User: Which surface of the target does this minibinder cover? The target is an AraC effector-binding domain-containing protein from Serinicoccus.

Target: MTEHAPALVTVDPRHAAVVSGLGLPAEEVRSFFDSAFRTLHRQLESQHLTPAGPAFAWFLGPPGDTTDVQVGHEIDLSFVPTAPVDTLQLPGGQAAQLVHEGSYDDLGRSWQRLVDWVRSQGLDSGGGLLEEYLTEPGPDVDPDTVRTRLSWFVTRQE

Starting binder: DDDDDWLIELMIALLIAISFLLYLYREYRKSSGGGDEDEEEIEKFIEYLDEVFEELIEIFKKRR

Predicted complex (target, then binder):
């Protein structure tokens, strides 16, 4: 069983292709993801490109009944998007980061651990939230082996 | 209040993760196309993920 402690890391900016879900109600999340990634992967395939990194979800919205989310992949600079796909520069800087391995119940606990850790470090948590989906599909479908990298972009409090 | 706000964000993040897994394994099902054993195991996992998603939606709606 792999356990990760939260850590503060410095990351570089990344060039990404995304589809935006604005004001997205919770019950529409599943269909949004299906449509978004299907569209993005079709455009990549038509240009003979593959993702340059794992799939991700980028959150900037406030808490509420809906969320603003952008989903996509890091991509090569040669990629030319067509609506609804657009490009996004994922930020560089400091992030509180945790790699979660396990079921969905454990994922929520891992986010809570990250939140608690950020507060305990006196960090300003005004930056965005990033989920990166590290697991590739395979014939052995075990929820306990799903890996998700959680990042919360932060600044140091003065 | 503020505690409820963070719980809502965590639940949305979880729904997002499950939604991506559903997409991923449905795409895997299409591309693998062949083995009876693989197809059956993947279908069971997709069914499991759909059930988890629906349970989370009900929990989310109850908090409203």
């Amino acid at each position: 069983m792999t356990e990760h402690a939260p850590a503060l890391v410095t990351v570089d900016p990344r060039h990404a292709a995304v589809v935006s879900g604005l004001g997205l109600p919770a019950e529409e999340v599943r269909s949004f993801f299906d449509s978004a990634f299907r569209t993005l992967h079709r455009q990549l395939e038509s240009q003979h490109l593959t993702p340059a990194g794992p799939a991700f979800a980028w959150f900037l919205g406030p808490p509420g009944d809906t969320t603003d989310v952008q989903v996509g992949h890091e991509i090569d600079l040669s990629f030319v998007p067509t609506a609804p796909v657009d490009t996004l520069q994922l930020p560089g800087g400091q992030a509180a980061q945790l790699v979660h391995e396990g079921s969905y119940d454990d994922l929520g606990r891992s986010w809570q651990r990250l939140v608690d850790w950020v507060r305990s470090q006196g960090l300003d948590s005004g930056g965005g939230l990033l989920e990166e989906y590290l697991t590739e599909p395979g014939p052995d479908v075990d929820p306990d082996t799903v890996r998700t990298r959680l990042s919360w972009f932060v600044t140091r409090q003065e | 209040d503020d505690d409820d706000d963070w719980l809502i964000e965590l639940m949305i993040a979880l729904l997002i993760a499950i939604s991506f897994l559903l997409y991923l394994y449905r795409e895997y099902r299409k591309s693998s196309g062949g083995g009876d054993e693989d197809e059956e195991e993947i279908e069971k996992f997709i069914e499991y993920l759909d059930e988890v998603f629906e349970e989370l939606i009900e929990i989310f709606k109850k908090r409203r």

Reply: The binder's first helix lies across a hydrophobic surface that includes target F33, F37, F59 and W111. Its second helix reaches target R30 and the loop around P143. All structures and binding effects here are computed estimates, untested by experiment.

User: Characterise the binding outcome of A13M in the binder.

Reply: Improved predicted binding. Alanine in the first helix touches only target W111, while methionine also reaches F59, P63 and L129, probably filling spare hydrophobic space. This becomes the working design.

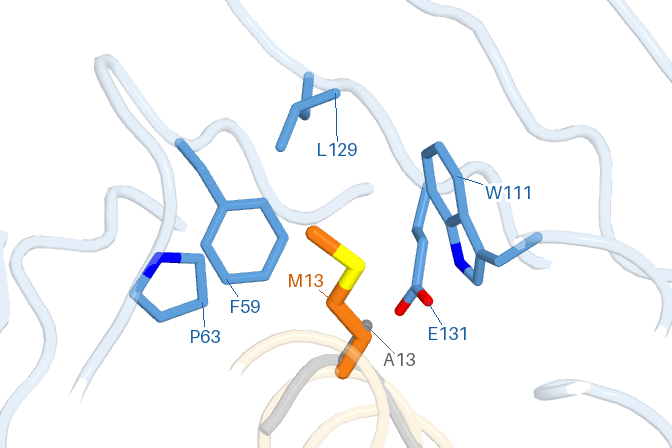
A13M beside target F59, P63, W111 and L129, with the old side chain gray, the new one orange and target residues blue. Throughout, dashed lines are the polar contacts of just the one model drawn; the description keeps to bonds found in a majority of the models.

User: Is the version with I12G and I18F a better binder than the working design?

Reply: No, it's predicted to be far poorer. Binder I12 rests against target P63 and T67, and I18 against Y104. Glycine removes packing and can destabilise a helix, while phenylalanine adds bulk. The variant has no reliable placement, so such explanations are inferences.

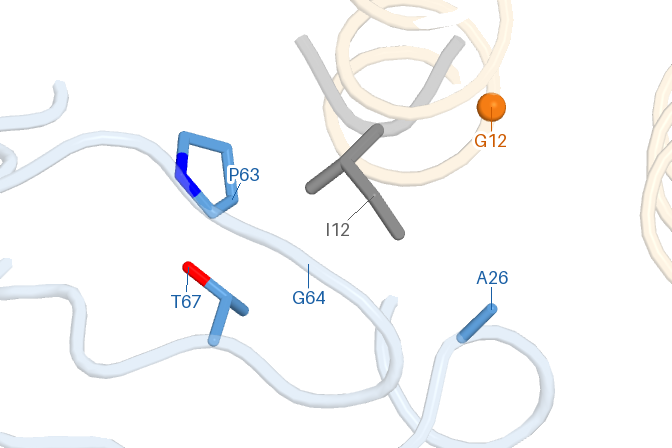
I12G, overlaid on the earlier pose, near target P63 and T67.

User: Are M13K and S19I likely to harm binding?

Reply: Yes, likely very harmful. Lysine brings a charge into methionine's hydrophobic site. Isoleucine cannot make the side-chain hydrogen bond from binder S19 to the backbone of target R30. Either could be responsible.

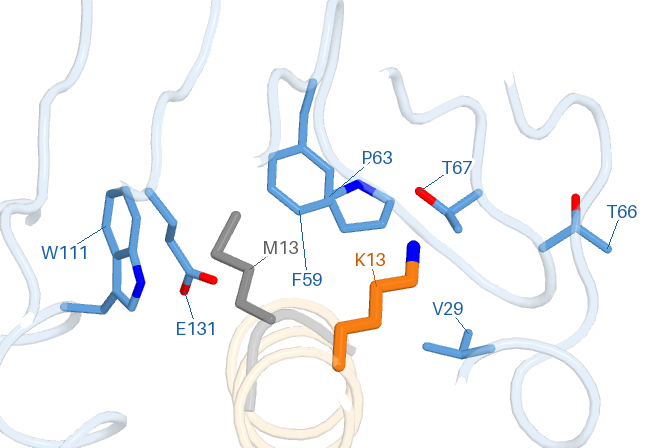
M13K, overlaid on the earlier pose, near target F59, P63 and W111.

User: Should I expect E9Q with I16Q to leave binding intact, or change it?

Reply: Expect a large change for the worse. Binder E9 lies against target P62 and P63, and I16 against V29, F33 and F59. A polar amide among those hydrophobic side chains seems costly, though the mutations aren't separated.

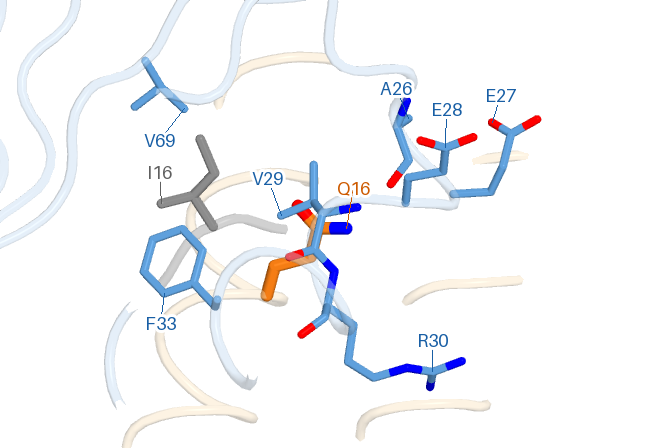
I16Q, overlaid on the earlier pose, near target V29 and F33.

User: Is binding better after S19E and Y25W, or not?

Reply: No, it's predicted to be much worse. Glutamate cannot donate serine's hydrogen bond and brings charge beside target V29 and F33. Tryptophan enlarges the ring resting on target P137 and V141, which may also matter.

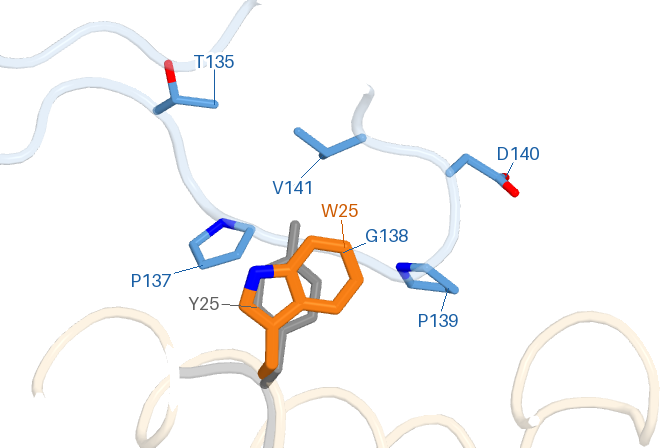
Y25W beside target P137 and V141.

User: How would you characterise Y23P?

Reply: Severely impaired binding, by prediction. Binder Y23 contacts target F37 and R38 and hydrogen-bonds to H41. Proline gives up that ring and probably distorts the first helix too.

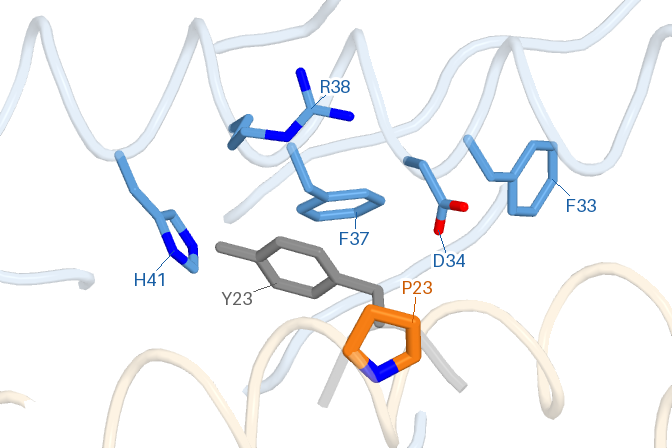
Y23P beside target F37, R38 and H41.

User: Does Y25I make a better binder than the working design?

Reply: No, a far poorer one in the prediction. Isoleucine is hydrophobic, but shorter and branched, so the target's P137 and V141 may favor tyrosine's flat face. Aromatic rings often stack well on proline.

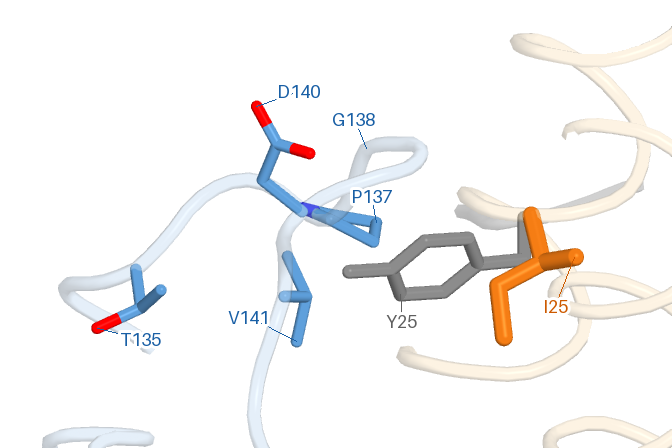
Y25I beside target P137 and V141.

User: Is F20V likely to be harmful?

Reply: No, likely neutral. Valine loses target A55 but keeps F33, F37 and Y133, apparently enough packing. Elsewhere, binder W6 gains target P62, and binder K61 gains target E27. With no clear advantage, the working design keeps F20.

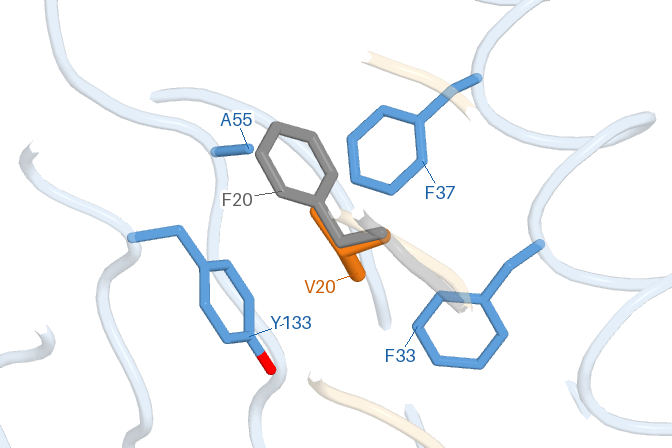
F20V among target F33, F37, A55 and Y133.

User: Should I expect A17Y with F53E to change binding?

Reply: Yes, for the worse. Binder A17 touches target Y104, where tyrosine may be too large. In the second helix, F53 lies against target R30. Glutamate could complement that charge but sacrifices the ring's packing. No dependable pose emerges to distinguish these effects.

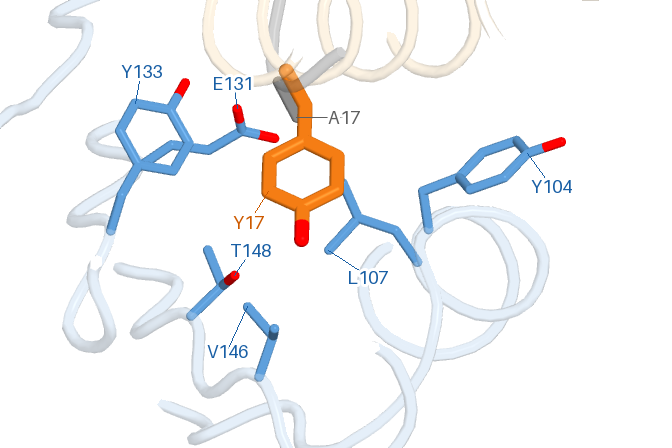
A17Y near target Y104, L107 and Y133.

User: Is binding better after E9V and E54P?

Reply: No, it's computed to be far worse. Valine shortens the side chain against target P62 and P63. Proline removes binder E54's salt bridge to target R30 and may kink the second helix.

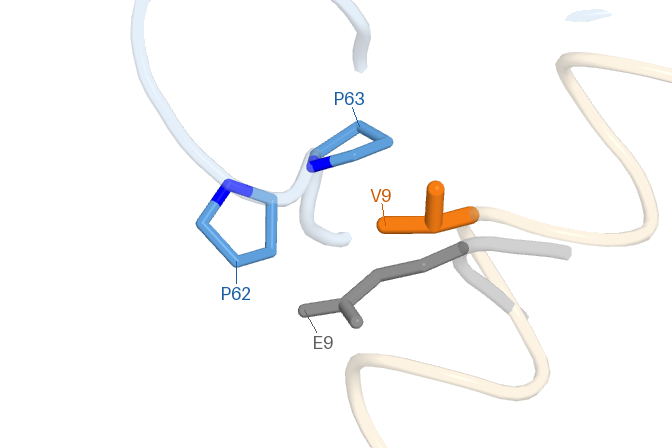
E9V beside target P62 and P63.

User: Characterise the outcome of D38K with V52E.

Reply: Improved predicted binding. Both sit in the second helix. Lysine keeps aspartate's contact with target P139 and adds a salt bridge to D140. Where valine had no steady contact, glutamate meets target Y104, despite the like charge of nearby D105. Binder W6 also gains target P62. Either mutation may help, and both enter the working design.

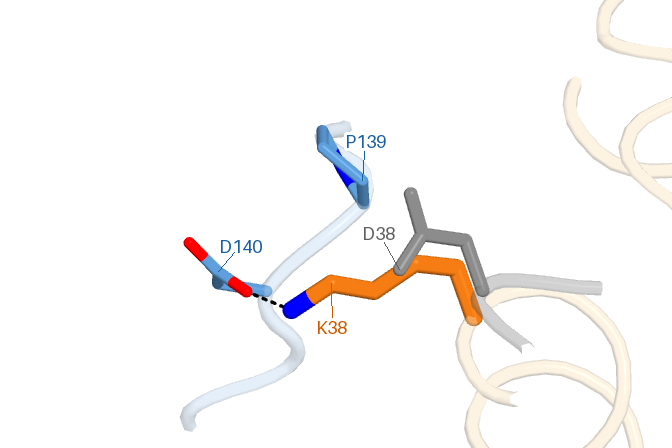
D38K beside target P139 and D140.

User: Does the version with E9S and L15K beat that working design?

Reply: No, its predicted binding is far poorer. Serine may lose glutamate's reach to target P62 and P63. Binder L15 only grazes target A26 and V29, but lysine puts a charge near those nonpolar residues.

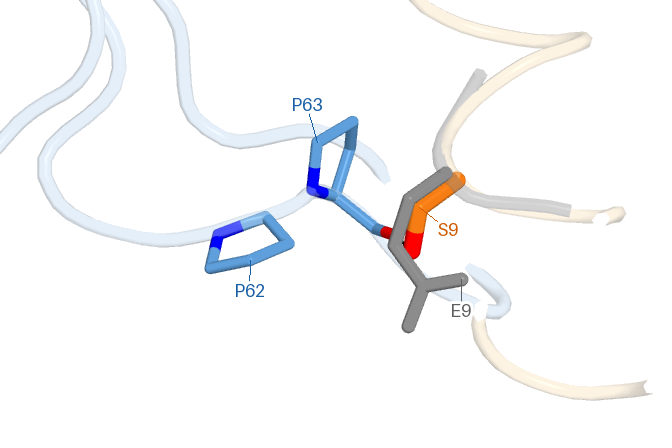
E9S beside target P62 and P63.

User: Are Y23Q and L49V likely to be harmful?

Reply: Yes, likely by a wide margin. Glutamine can hydrogen-bond but lacks tyrosine's broad surface against target F37, R38 and H41. Valine shortens binder L49, which touches target Y104. Both losses are plausible causes.

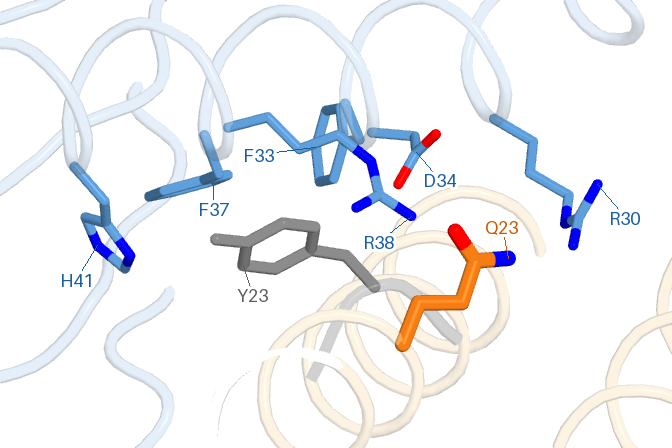
Y23Q near target F37, R38 and H41.

User: Should I expect M13F with L14R to leave binding intact?

Reply: Yes, about intact. Phenylalanine retains target F59, P63 and W111 but loses L129. Arginine only brushes target Y104, D105 and L107, where leucine packed against Y104 and L107. Binder L10 gains target G108. These effects could offset each other, and neither mutation is kept.

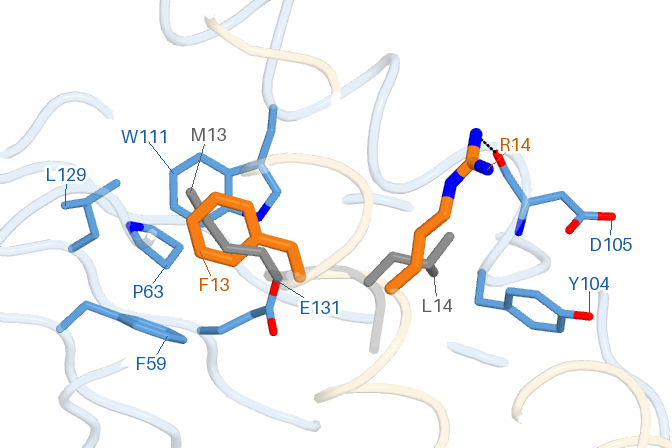
M13F and L14R near target F59, P63, Y104, D105 and W111.

User: Is binding better after S19A and Y25A, or not?

Reply: No, much worse in the model. The alanines remove the hydroxyl bonded to the backbone of target R30 and the ring against target P137. Y25I suggests that losing the ring could suffice, so serine's own importance remains uncertain.

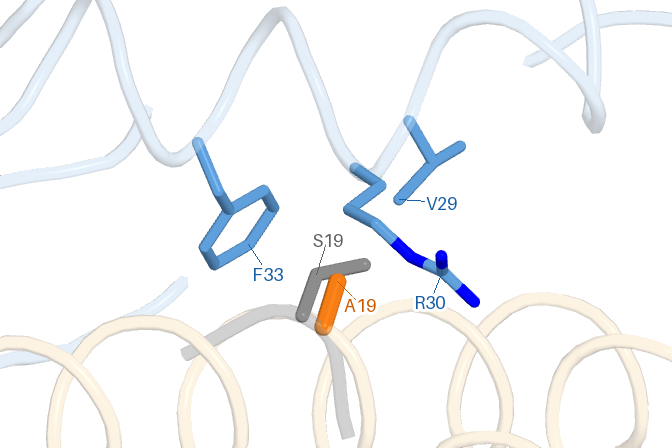
S19A beside target V29, R30 and F33.

User: What is the outcome of D3W with F20G?

Reply: Greatly impaired predicted binding. Binder D3 has no steady target contact, so the contacts don't explain any effect there. Unlike valine, glycine at 20 leaves no side chain for target F33, F37 and Y133, making it the likelier cause.

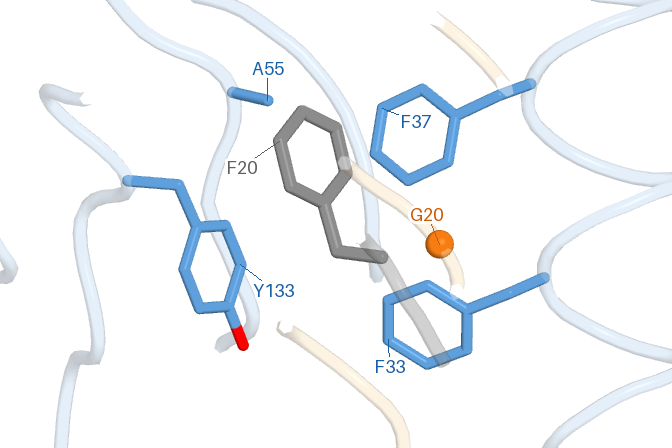
F20G, overlaid on the earlier pose, among target F33, F37, A55 and Y133.

User: Is the L15F and E27Y version the better binder?

Reply: No, it's predicted to be much poorer. Phenylalanine may crowd a spot where leucine just skims target A26 and V29. Replacing binder E27 also removes the charge that forms a salt bridge with target R38.

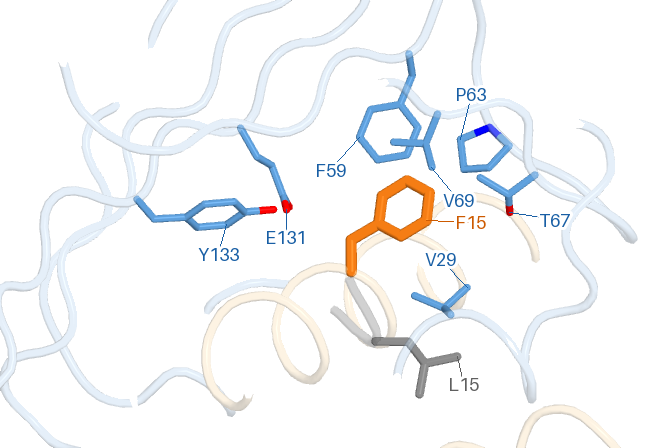
L15F, overlaid on the earlier pose, near target V29, F59 and T67.

User: Are I16A and E54D likely to harm binding?

Reply: No, likely very beneficial. Alanine keeps target F33 and F59 but loses V29, and aspartate preserves the salt bridge to target R30. Binder D50 gains a backbone hydrogen bond with R30, while binder W6 and E9 lose target P62, and W6 loses W152. Shorter side chains may let the helices settle better, though neither mutation can be credited alone. Both join the working design.

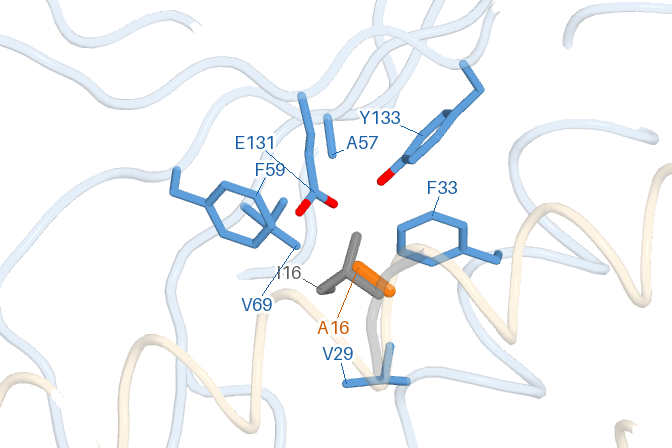
I16A near target V29, F33 and F59.

User: Should I expect L14V with K30R to change binding?

Reply: No, expect it to stay about the same. Valine still touches target L107, and arginine, like lysine, sits near the positive target R38. Binder I12 gains target P63, while binder A16 loses target F59. Neither mutation is carried forward.

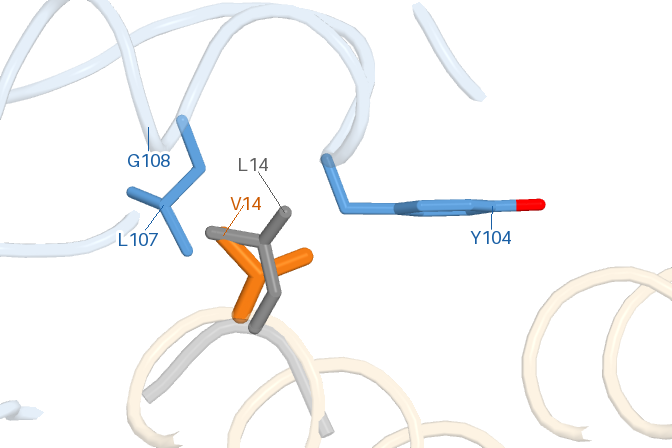
L14V near target Y104, L107 and G108.

User: Which design is best overall?

Reply: The one carrying A13M, I16A, D38K, V52E and E54D. It has a confidently modelled interface and is predicted to bind far better than the start.

Final binder: DDDDDWLIELMIMLLAAISFLLYLYREYRKSSGGGDEKEEEIEKFIEYLDEEFDELIEIFKKRR

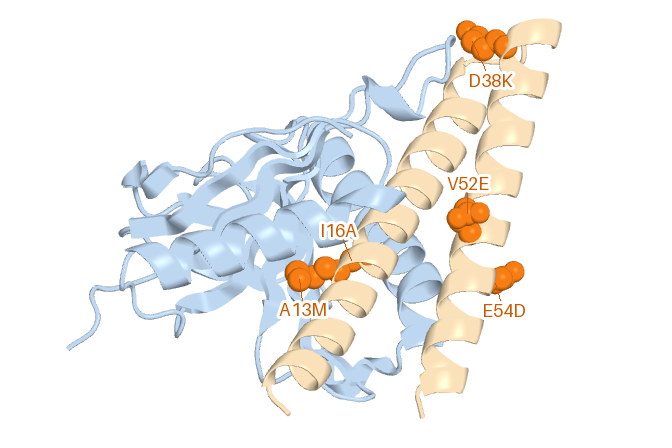
The final complex, with the target pale blue, the binder pale orange and side chains that differ from the start as orange spheres.

User: What does this target want from a binder?

Reply: The predictions favor a hydrophobic first helix with carefully sized side chains. That means a large nonpolar residue at binder 13 for target F59 and W111, alanine at 16, and phenylalanine or valine at 20 for target F33 and F37. They favor keeping tyrosines at binder 23 and 25, against target F37 and P137 respectively. Serine at 19 is worth retaining too, although it never changes alone. Binder 14 appears more tolerant.

Around this core, they favor complementary charges: acids at binder 50 and 54 for target R30, an acid at 27 for target R38, and possibly lysine at 38 near target D140, paired with glutamate at 52 against target Y104. They disfavor proline or glycine at helical contact positions and, on evidence from paired mutations, polar or charged side chains at binder 13, 15 and 16.